# Side-chain recognition between a minibinder and a GCN5 family acetyltransferase

The target was a GCN5 family acetyltransferase from Gammaproteobacteria, or possibly one domain of it, and the starting design was a minibinder of 65 residues. Every structure and binding effect described here was computed, and none was measured.

Target sequence: MQLVFNPASDARYAESLTLENMSAYYQSRGIEWDHQRFLESWQELDNFEICVDEERVGLVRFSYDQGETTYLRDFQLEPQFQGRGYGSKSISLIKQHARERVCSQIILRVFIENPAVQLYQAHGFSKSSENNGLMEMVCRL

Starting design: MERVRHYRLDYRNLRERYRRVERIAEEMAGGEPAEVVVYSRRKGRFVRLRFNTEWELMAYFFGLF

Folding the sequences together gives this model.
Amino acid sequence: MQLVFNPASDARYAESLTLENMSAYYQSRGIEWDHQRFLESWQELDNFEICVDEERVGLVRFSYDQGETTYLRDFQLEPQFQGRGYGSKSISLIKQHARERVCSQIILRVFIENPAVQLYQAHGFSKSSENNGLMEMVCRL
Amino acid sequence: MERVRHYRLDYRNLRERYRRVERIAEEMAGGEPAEVVVYSRRKGRFVRLRFNTEWELMAYFFGLF
């Protein structure tokens, strides 16, 4: 058991990582980063660090419709830990996380140009809709 | 004077909330800002939030994908 989710308390780490990974997508769409809105979302979501052998490698954040749906609201790996199979292992753990909450599906939204779309497709997610370059994907459990 | 559309998010569950946010975002794509009344769990009351673009709205309600 090498990869685990630990409850996150470091909102500044999460903000910096998300901005580092996502800023190009935001800039191309004119999305201005809003620090206060990020802090507000932090308080509303269920936040975890992704750890491999006691080393923090990323972030995953959830919301829920209890007993129905787990929403994957944010999923980031630090750049130096990408391309090592940690994404695939994290998705397996995300599915386990949702099953423990008696959810029957996982829903996420992802920009269509993000290569993570292929990772999600390989792990049982399929497109359910698309609007303005933002794709909704669903994985039935 | 810029026209601002006003909305109230009535959300029994997040799926319904997301569908309504998608419709708001479609209406905002014409360039009009939106003012949204939504319950803030942190403040324990309804709050009025202004979004100048559909992307600001979507980033807030859907998260940071």
């Amino acid at each position: 058991m090498q990869l685990v989710f630990n409850p996150a308390s470091d909102a500044r780490y999460a903000e910096s990582l998300t901005l580092e990974n996502m800023s190009a997508y935001y800039q191309s769409r004119g999305i201005e980063w809003d620090h206060q809105r990020f802090l507000e979302s932090w308080q509303e979501l269920d936040n975890f660090e992704i750890c491999v052998d006691e080393e923090r490698v990323g972030l995953v954040r959830f919301s829920y419709d209890q007993g129905e749906t787990t929403y994957l609201r944010d999923f980031q790996l630090e750049p130096q830990f990408q391309g090592r199979g940690y994404g695939s292992k994290s998705i397996s753990l995300i599915k386990q996380h949702a099953r423990e909450r008696v959810c029957s599906q996982i829903i996420l939204r992802v920009f269509i140009e993000n290569p993570a779309v292929q990772l999600y497709q390989a792990h049982g997610f399929s497109k359910s809709s698309e609007n303005n370059g933002l794709m909704e994907m669903v994985c039935r459990l | 004077m810029e026209r601002v559309r006003h909305y109230r998010l009535d959300y029994r569950n997040l799926r319904e909330r997301y569908r309504r946010v998608e419709r708001i975002a479609e209406e905002m794509a014409g360039g009009e800002p939106a003012e949204v009344v939504v319950y803030s769990r942190r403040k324990g009351r309804f709050v009025r939030l202004r979004f100048n673009t559909e992307w600001e709205l979507m980033a807030y309600f859907f998260g940071l994908f």

The binder met the target mainly through two helices and its C-terminal tail. On its first helix, Leu14 and Tyr18 lay against target strands around Tyr71, while Arg15 and Glu22 formed salt bridges with target Glu68 and Arg109, respectively. Its second helix set Trp55 among target Arg29, Ile31, Phe111 and Asn132, and made backbone hydrogen bonds to target Arg73. The tail ended in Phe65, beside target Leu72, Arg73, Asp74 and Arg109.

## 1. Lysine in place of Glu26

Glu26, on the binder's first helix, only grazed target Asn131. The lysine mutant scored above the starting design and became the current lead. Lysine was just as peripheral, but binder Tyr18, Trp55 and Tyr60 gained contacts with target Arg109, Leu134 and Arg37, respectively. A positive charge may have suited the neighborhood of target Glu130 and Glu136, although no salt bridge appeared.

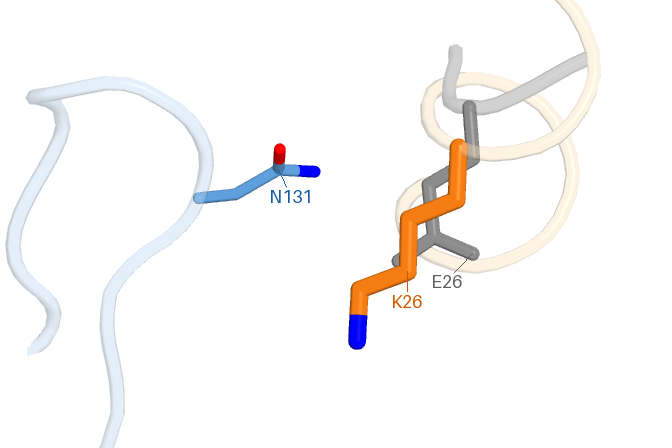
Lysine in place of binder Glu26 near target Asn131, with the old side chain gray, the new one orange and target residues blue. These views use one predicted model apiece and draw its polar contacts as dashes; some don't hold up in repeat predictions, and the text doesn't count them.

## 2. Phenylalanine in place of Leu64

In the binder's tail, Leu64 rested on target Tyr26 and made a backbone hydrogen bond to it. With phenylalanine, computed binding was essentially unchanged, and leucine stayed. The ring lay against target Thr18, Trp33, Phe38, Ser41 and Asp74, which suggested room for a larger hydrophobic group but little reward for it.

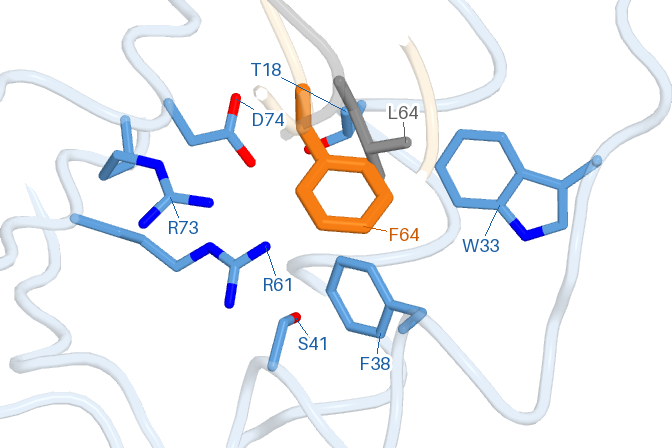
Phenylalanine in place of binder Leu64, with target residues including Thr18, Trp33 and Phe38.

## 3. Threonine in place of Ala25

Binder Ala25 had only marginal contact with target Asn131. The threonine mutant ranked worse and was set aside. The local contact remained marginal, while binder Phe61 lost its backbone hydrogen bond to target Arg73 and binder Phe65 left target Arg109. Threonine branches at its β-carbon and may have fitted the first helix less well than alanine.

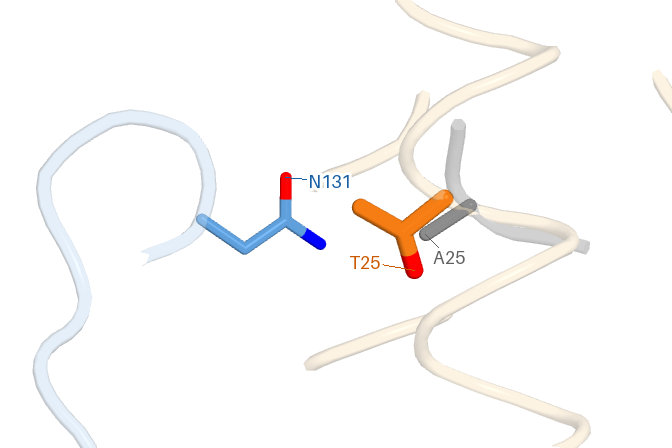
Threonine in place of binder Ala25, near target Asn131.

## 4. Tryptophan in place of Tyr60

Tyr60, on the binder's second helix, lay against target Arg37, bonded to it through the backbone, and also hydrogen-bonded to target Glu40. The calculation strongly disfavored tryptophan, and tyrosine was retained. The indole still touched Arg37, but both hydrogen bonds were gone, so a larger aromatic surface apparently could not replace tyrosine's fit and polar contacts.

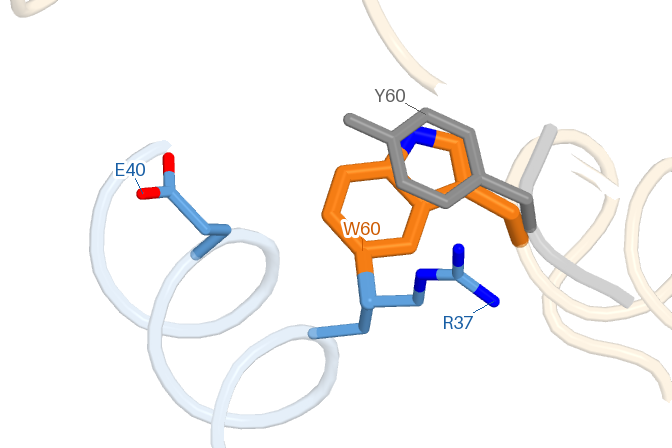
Tryptophan in place of binder Tyr60, with target Arg37 and Glu40.

## 5. Valine in place of Trp55

Binder Trp55 spanned target Arg29, Ile31, Phe111, Asn132 and Leu134. With valine, the design scored far below the current lead and was dropped. The mutant could not be placed reliably on the target, so its contacts were unknown. Valine was probably too small to bridge the patch that the indole had covered.

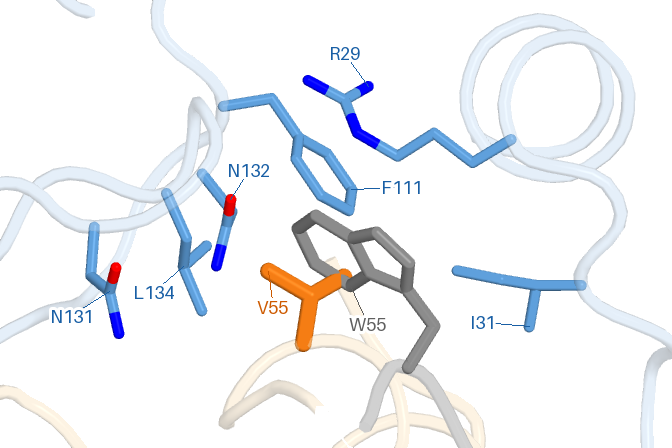
Valine in place of binder Trp55, with target residues including Arg29, Ile31, Phe111 and Leu134.

## 6. Glutamine in place of Phe62

Phe62, late in the binder's second helix, leaned on target Arg109 and Leu134 and made a backbone hydrogen bond to target Arg73. The glutamine mutant ranked about level with the current lead and was not adopted. Glutamine scarcely reached Arg109, and binder Glu22 lost its salt bridge to that residue. New packing of binder Phe65 against target Ile31 and Trp33 may have offset such losses.

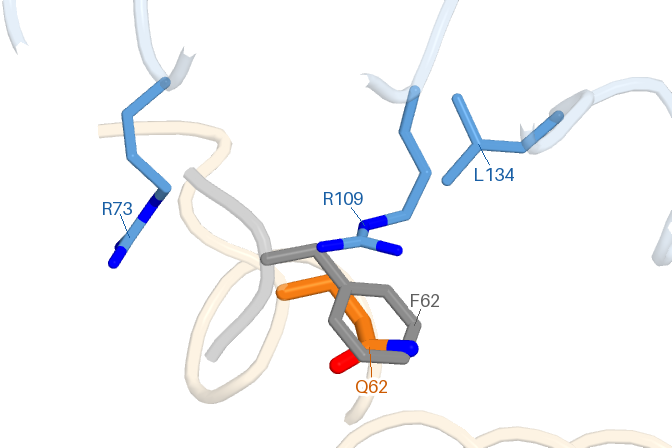
Glutamine in place of binder Phe62, with target Arg73, Arg109 and Leu134.

## 7. Glycine in place of Leu14

Binder Leu14 nestled against target Tyr64, Asp65 and Tyr71, with a backbone hydrogen bond to Asp65. Computed binding went down with glycine, and the mutation was discarded. The hydrogen bond survived, but the packing did not. Loss of nonpolar cover over the target strands was the likely cost, perhaps compounded by a more flexible helix.

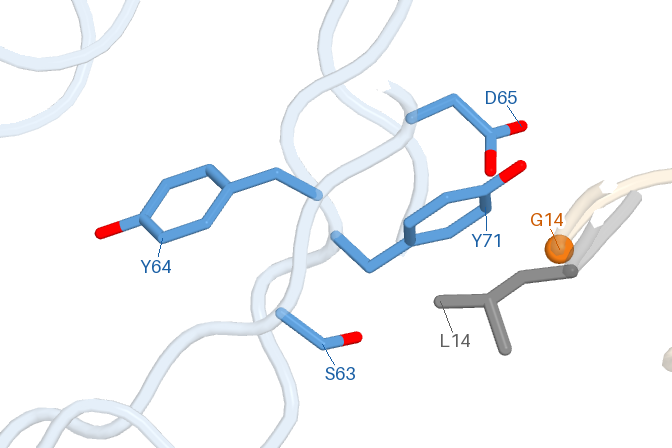
Glycine in place of binder Leu14, with target Ser63, Tyr64, Asp65 and Tyr71.

## 8. Tryptophan in place of Glu22

Binder Glu22 paired with target Arg109 but also sat near the like charge of target Glu136. By the model, the tryptophan mutant was less likely to bind, so glutamate remained. The indole spread across target Arg109, Ser129, Glu130, Asn131, Leu134 and Glu136, and hydrogen-bonded to Ser129. This broader footprint seemingly did not repay the loss of the salt bridge.

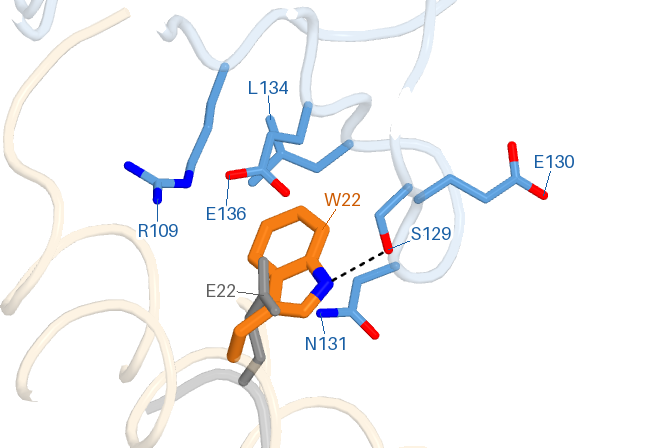
Tryptophan in place of binder Glu22, with target residues including Arg109, Ser129 and Glu136.

## 9. Leucine in place of Phe65

In the current lead, the binder's terminal Phe65 touched target Arg109, Phe111 and Leu134. The leucine mutant ranked far better and took over as the current lead. Leucine settled among target Leu72, Asp74, Leu108, Arg109 and Val110, and its main chain hydrogen-bonded to that of target Arg109 and Phe111. The smaller side chain probably let the tail pair with this strand. Farther away, binder Ser40 gained a hydrogen bond to target Glu44, and binder Lys43 a salt bridge to target Glu40.

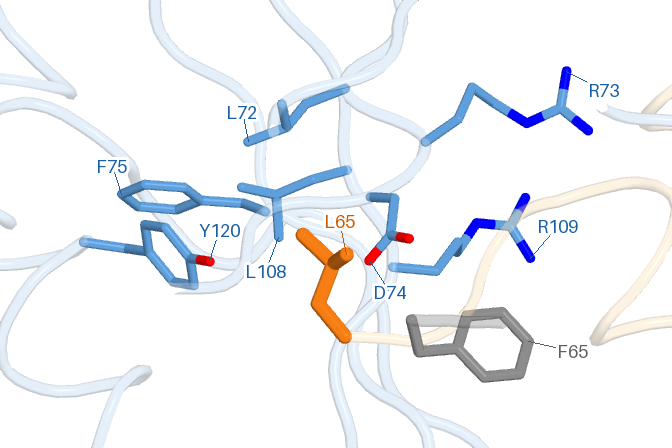
Leucine in place of binder Phe65, with target residues including Leu72, Asp74, Leu108 and Arg109.

## 10. Tyrosine in place of Asn52

Asn52, in the loop before the binder's second helix, had no persistent contact with the target. Tyrosine was disfavored by the calculation and was not kept. It found no lasting partner either, while binder Glu56 lost contact with target Ile31 and Glu32, and binder Lys43 lost its salt bridge. The effect was presumably indirect, perhaps through the way the loop positioned the helix.

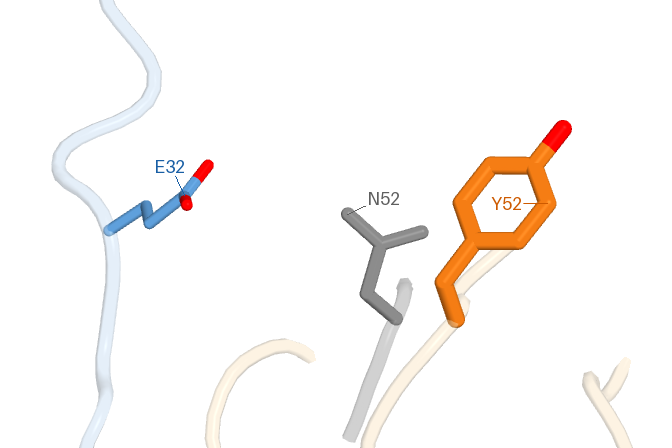
Tyrosine in place of binder Asn52, shown with target Glu32.

## 11. Isoleucine in place of Leu64

Binder Leu64 now lay on target Phe111 and Leu134. Isoleucine made no appreciable difference to the ranking, and the current lead stood. It kept both contacts and added target Val110, while binder Leu65 lost its packing against target Arg109. As with phenylalanine earlier, the position seemed tolerant of different hydrophobic shapes.

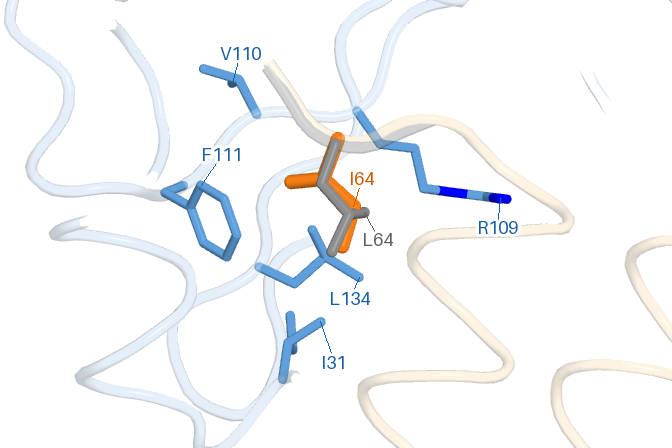
Isoleucine in place of binder Leu64, with target residues including Val110, Phe111 and Leu134.

## 12. Leucine in place of Arg17

Arg17, on the binder's first helix, held its positive charge close to that of target Arg73. Computed binding went up with leucine, and this mutant became the current lead. Leucine made no consistent contact with the target, so relief of repulsion was the likeliest explanation. Binder Arg42 and Lys43 also gained hydrogen bonds, to the target's Leu45 backbone and Gln43, respectively.

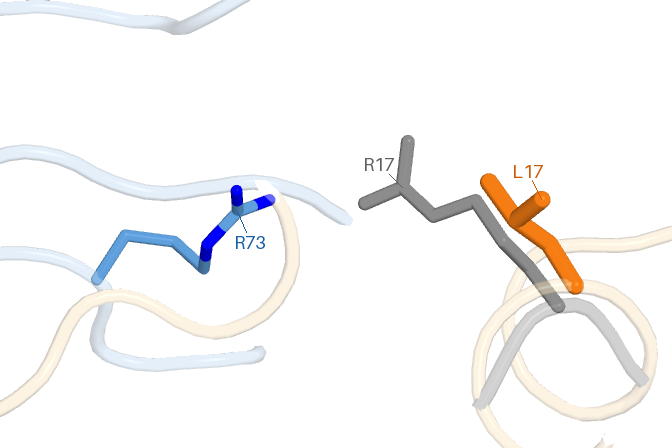
Leucine in place of binder Arg17, shown with target Arg73.

## 13. Histidine in place of Asn13

Asn13, just before the binder's first helix, brushed target Asp65. The histidine mutant scored about the same as the current lead and was not carried forward. Its contact with Asp65 was equally faint, and the rest of the interface was undisturbed.

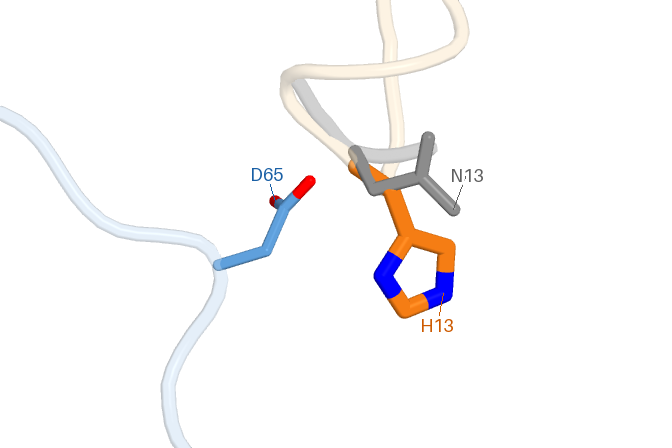
Histidine in place of binder Asn13, near target Asp65.

## 14. Tryptophan in place of Phe62

At this stage binder Phe62 rested on target Arg109 and kept its backbone hydrogen bond to target Arg73. The tryptophan mutant ranked far worse and was rejected. It preserved both interactions and reached target Leu134, but the binder shifted, losing hydrogen bonds from its Tyr18 and Ser40 to target Ser63 and Glu44. The larger ring may have been accommodated at the expense of the overall fit.

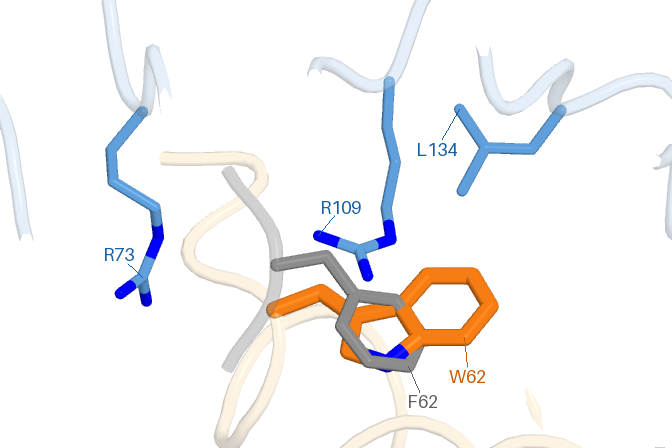
Tryptophan in place of binder Phe62, with target Arg73, Arg109 and Leu134.

## 15. Glutamine in place of Phe62

Glutamine again replaced binder Phe62, the neighbor of target Arg73 and Arg109, now in a design carrying Leu17 and Leu65. Computed binding fell steeply, and phenylalanine stayed. Glutamine touched and hydrogen-bonded to Arg109, but the backbone bond to Arg73 disappeared, as did contacts of binder Ser40 and Arg42 with target Glu44. Since the same mutation had been neutral earlier, its cost appeared to depend on context; possibly the repositioned tail could no longer compensate.

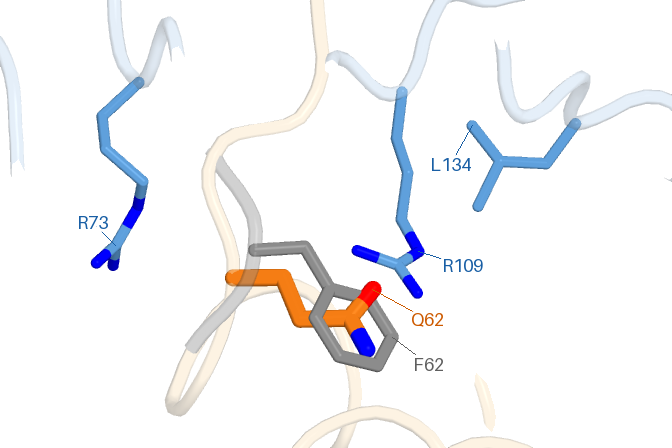
Glutamine in place of binder Phe62, shown with target Arg73, Arg109 and Leu134.

## 16. Tyrosine in place of Asn13

Binder Asn13 still made only glancing contact with target Asp65. The model rated the tyrosine mutant much less likely to bind, and asparagine was kept. Tyrosine likewise hardly met Asp65. Binder Lys43 lost its hydrogen bond to target Gln43, while binder Leu64 gained a backbone bond to target Tyr26. These small changes did not explain why tyrosine cost so much when histidine had been tolerated.

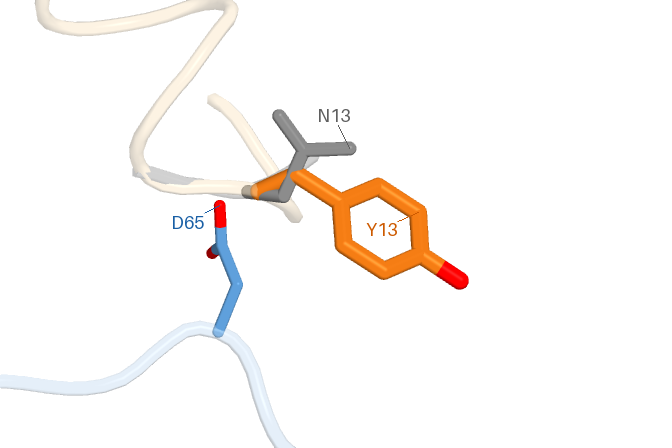
Tyrosine in place of binder Asn13, near target Asp65.

## 17. Histidine in place of Tyr60

Binder Tyr60 now lay along target Arg37, Glu40 and Ser41, with a backbone hydrogen bond to target Arg73. Histidine scored far below the current lead and was not adopted. It packed against and hydrogen-bonded to Arg37 alone, and the binder shifted, losing the salt bridge from its Arg15 to target Glu68. With both a smaller and a larger ring disfavored, the site appeared to select tyrosine's particular shape and polarity.

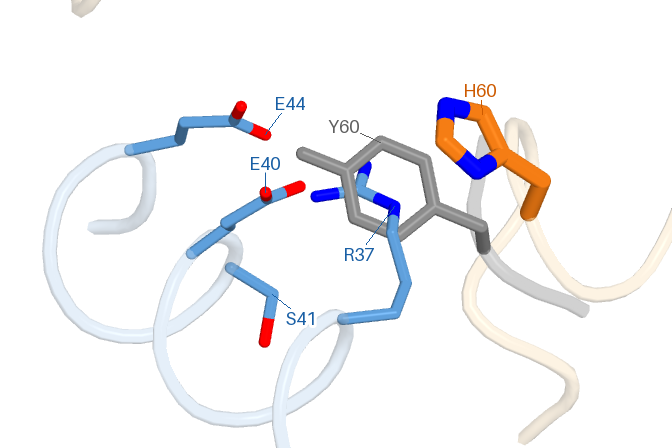
Histidine in place of binder Tyr60, with target Arg37, Glu40, Ser41 and Glu44.

## The final design and what the predictions favored

The best design carried leucine in place of Arg17, lysine in place of Glu26 and leucine in place of Phe65. It ranked far better than the starting design, and its interface was predicted with confidence.

Final design: MERVRHYRLDYRNLRELYRRVERIAKEMAGGEPAEVVVYSRRKGRFVRLRFNTEWELMAYFFGLL

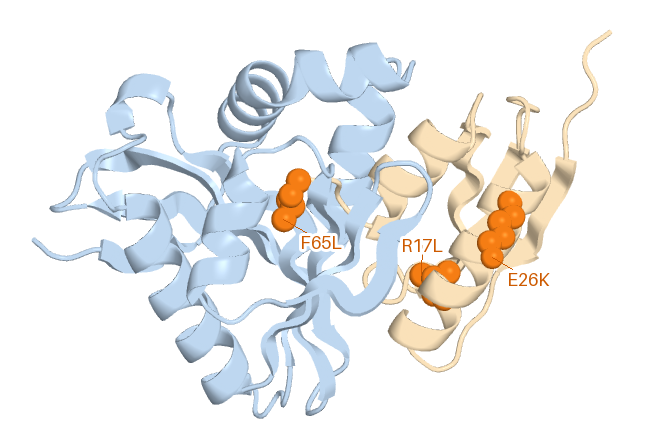
The whole final complex, with the target pale blue, the binder pale orange and side chains that differ from the start as orange spheres.

The predictions favored a binder anchored by closely fitted hydrophobic and aromatic side chains: Leu14 over the target strands near Tyr71, Trp55 across target Ile31 and Phe111, Tyr60 along the target helix bearing Arg37, and, in the final context, Phe62 against target Arg109. In the binder's tail, position 64 accepted each hydrophobic residue tried, whereas position 65 did much better with leucine, its main chain paired with a target strand.

On the binder's first helix, the calculation preferred glutamate at 22 opposite target Arg109, an uncharged residue at 17 near target Arg73, and lysine over glutamate at 26. It disfavored shrinking the anchors at binder positions 14 and 55, changing the ring size at 60 or 62, and trading the salt bridge at 22 for bulk. Even at the binder's margins, where direct contact was slight or absent, the predictions argued against threonine at 25 and tyrosine at 13 or 52.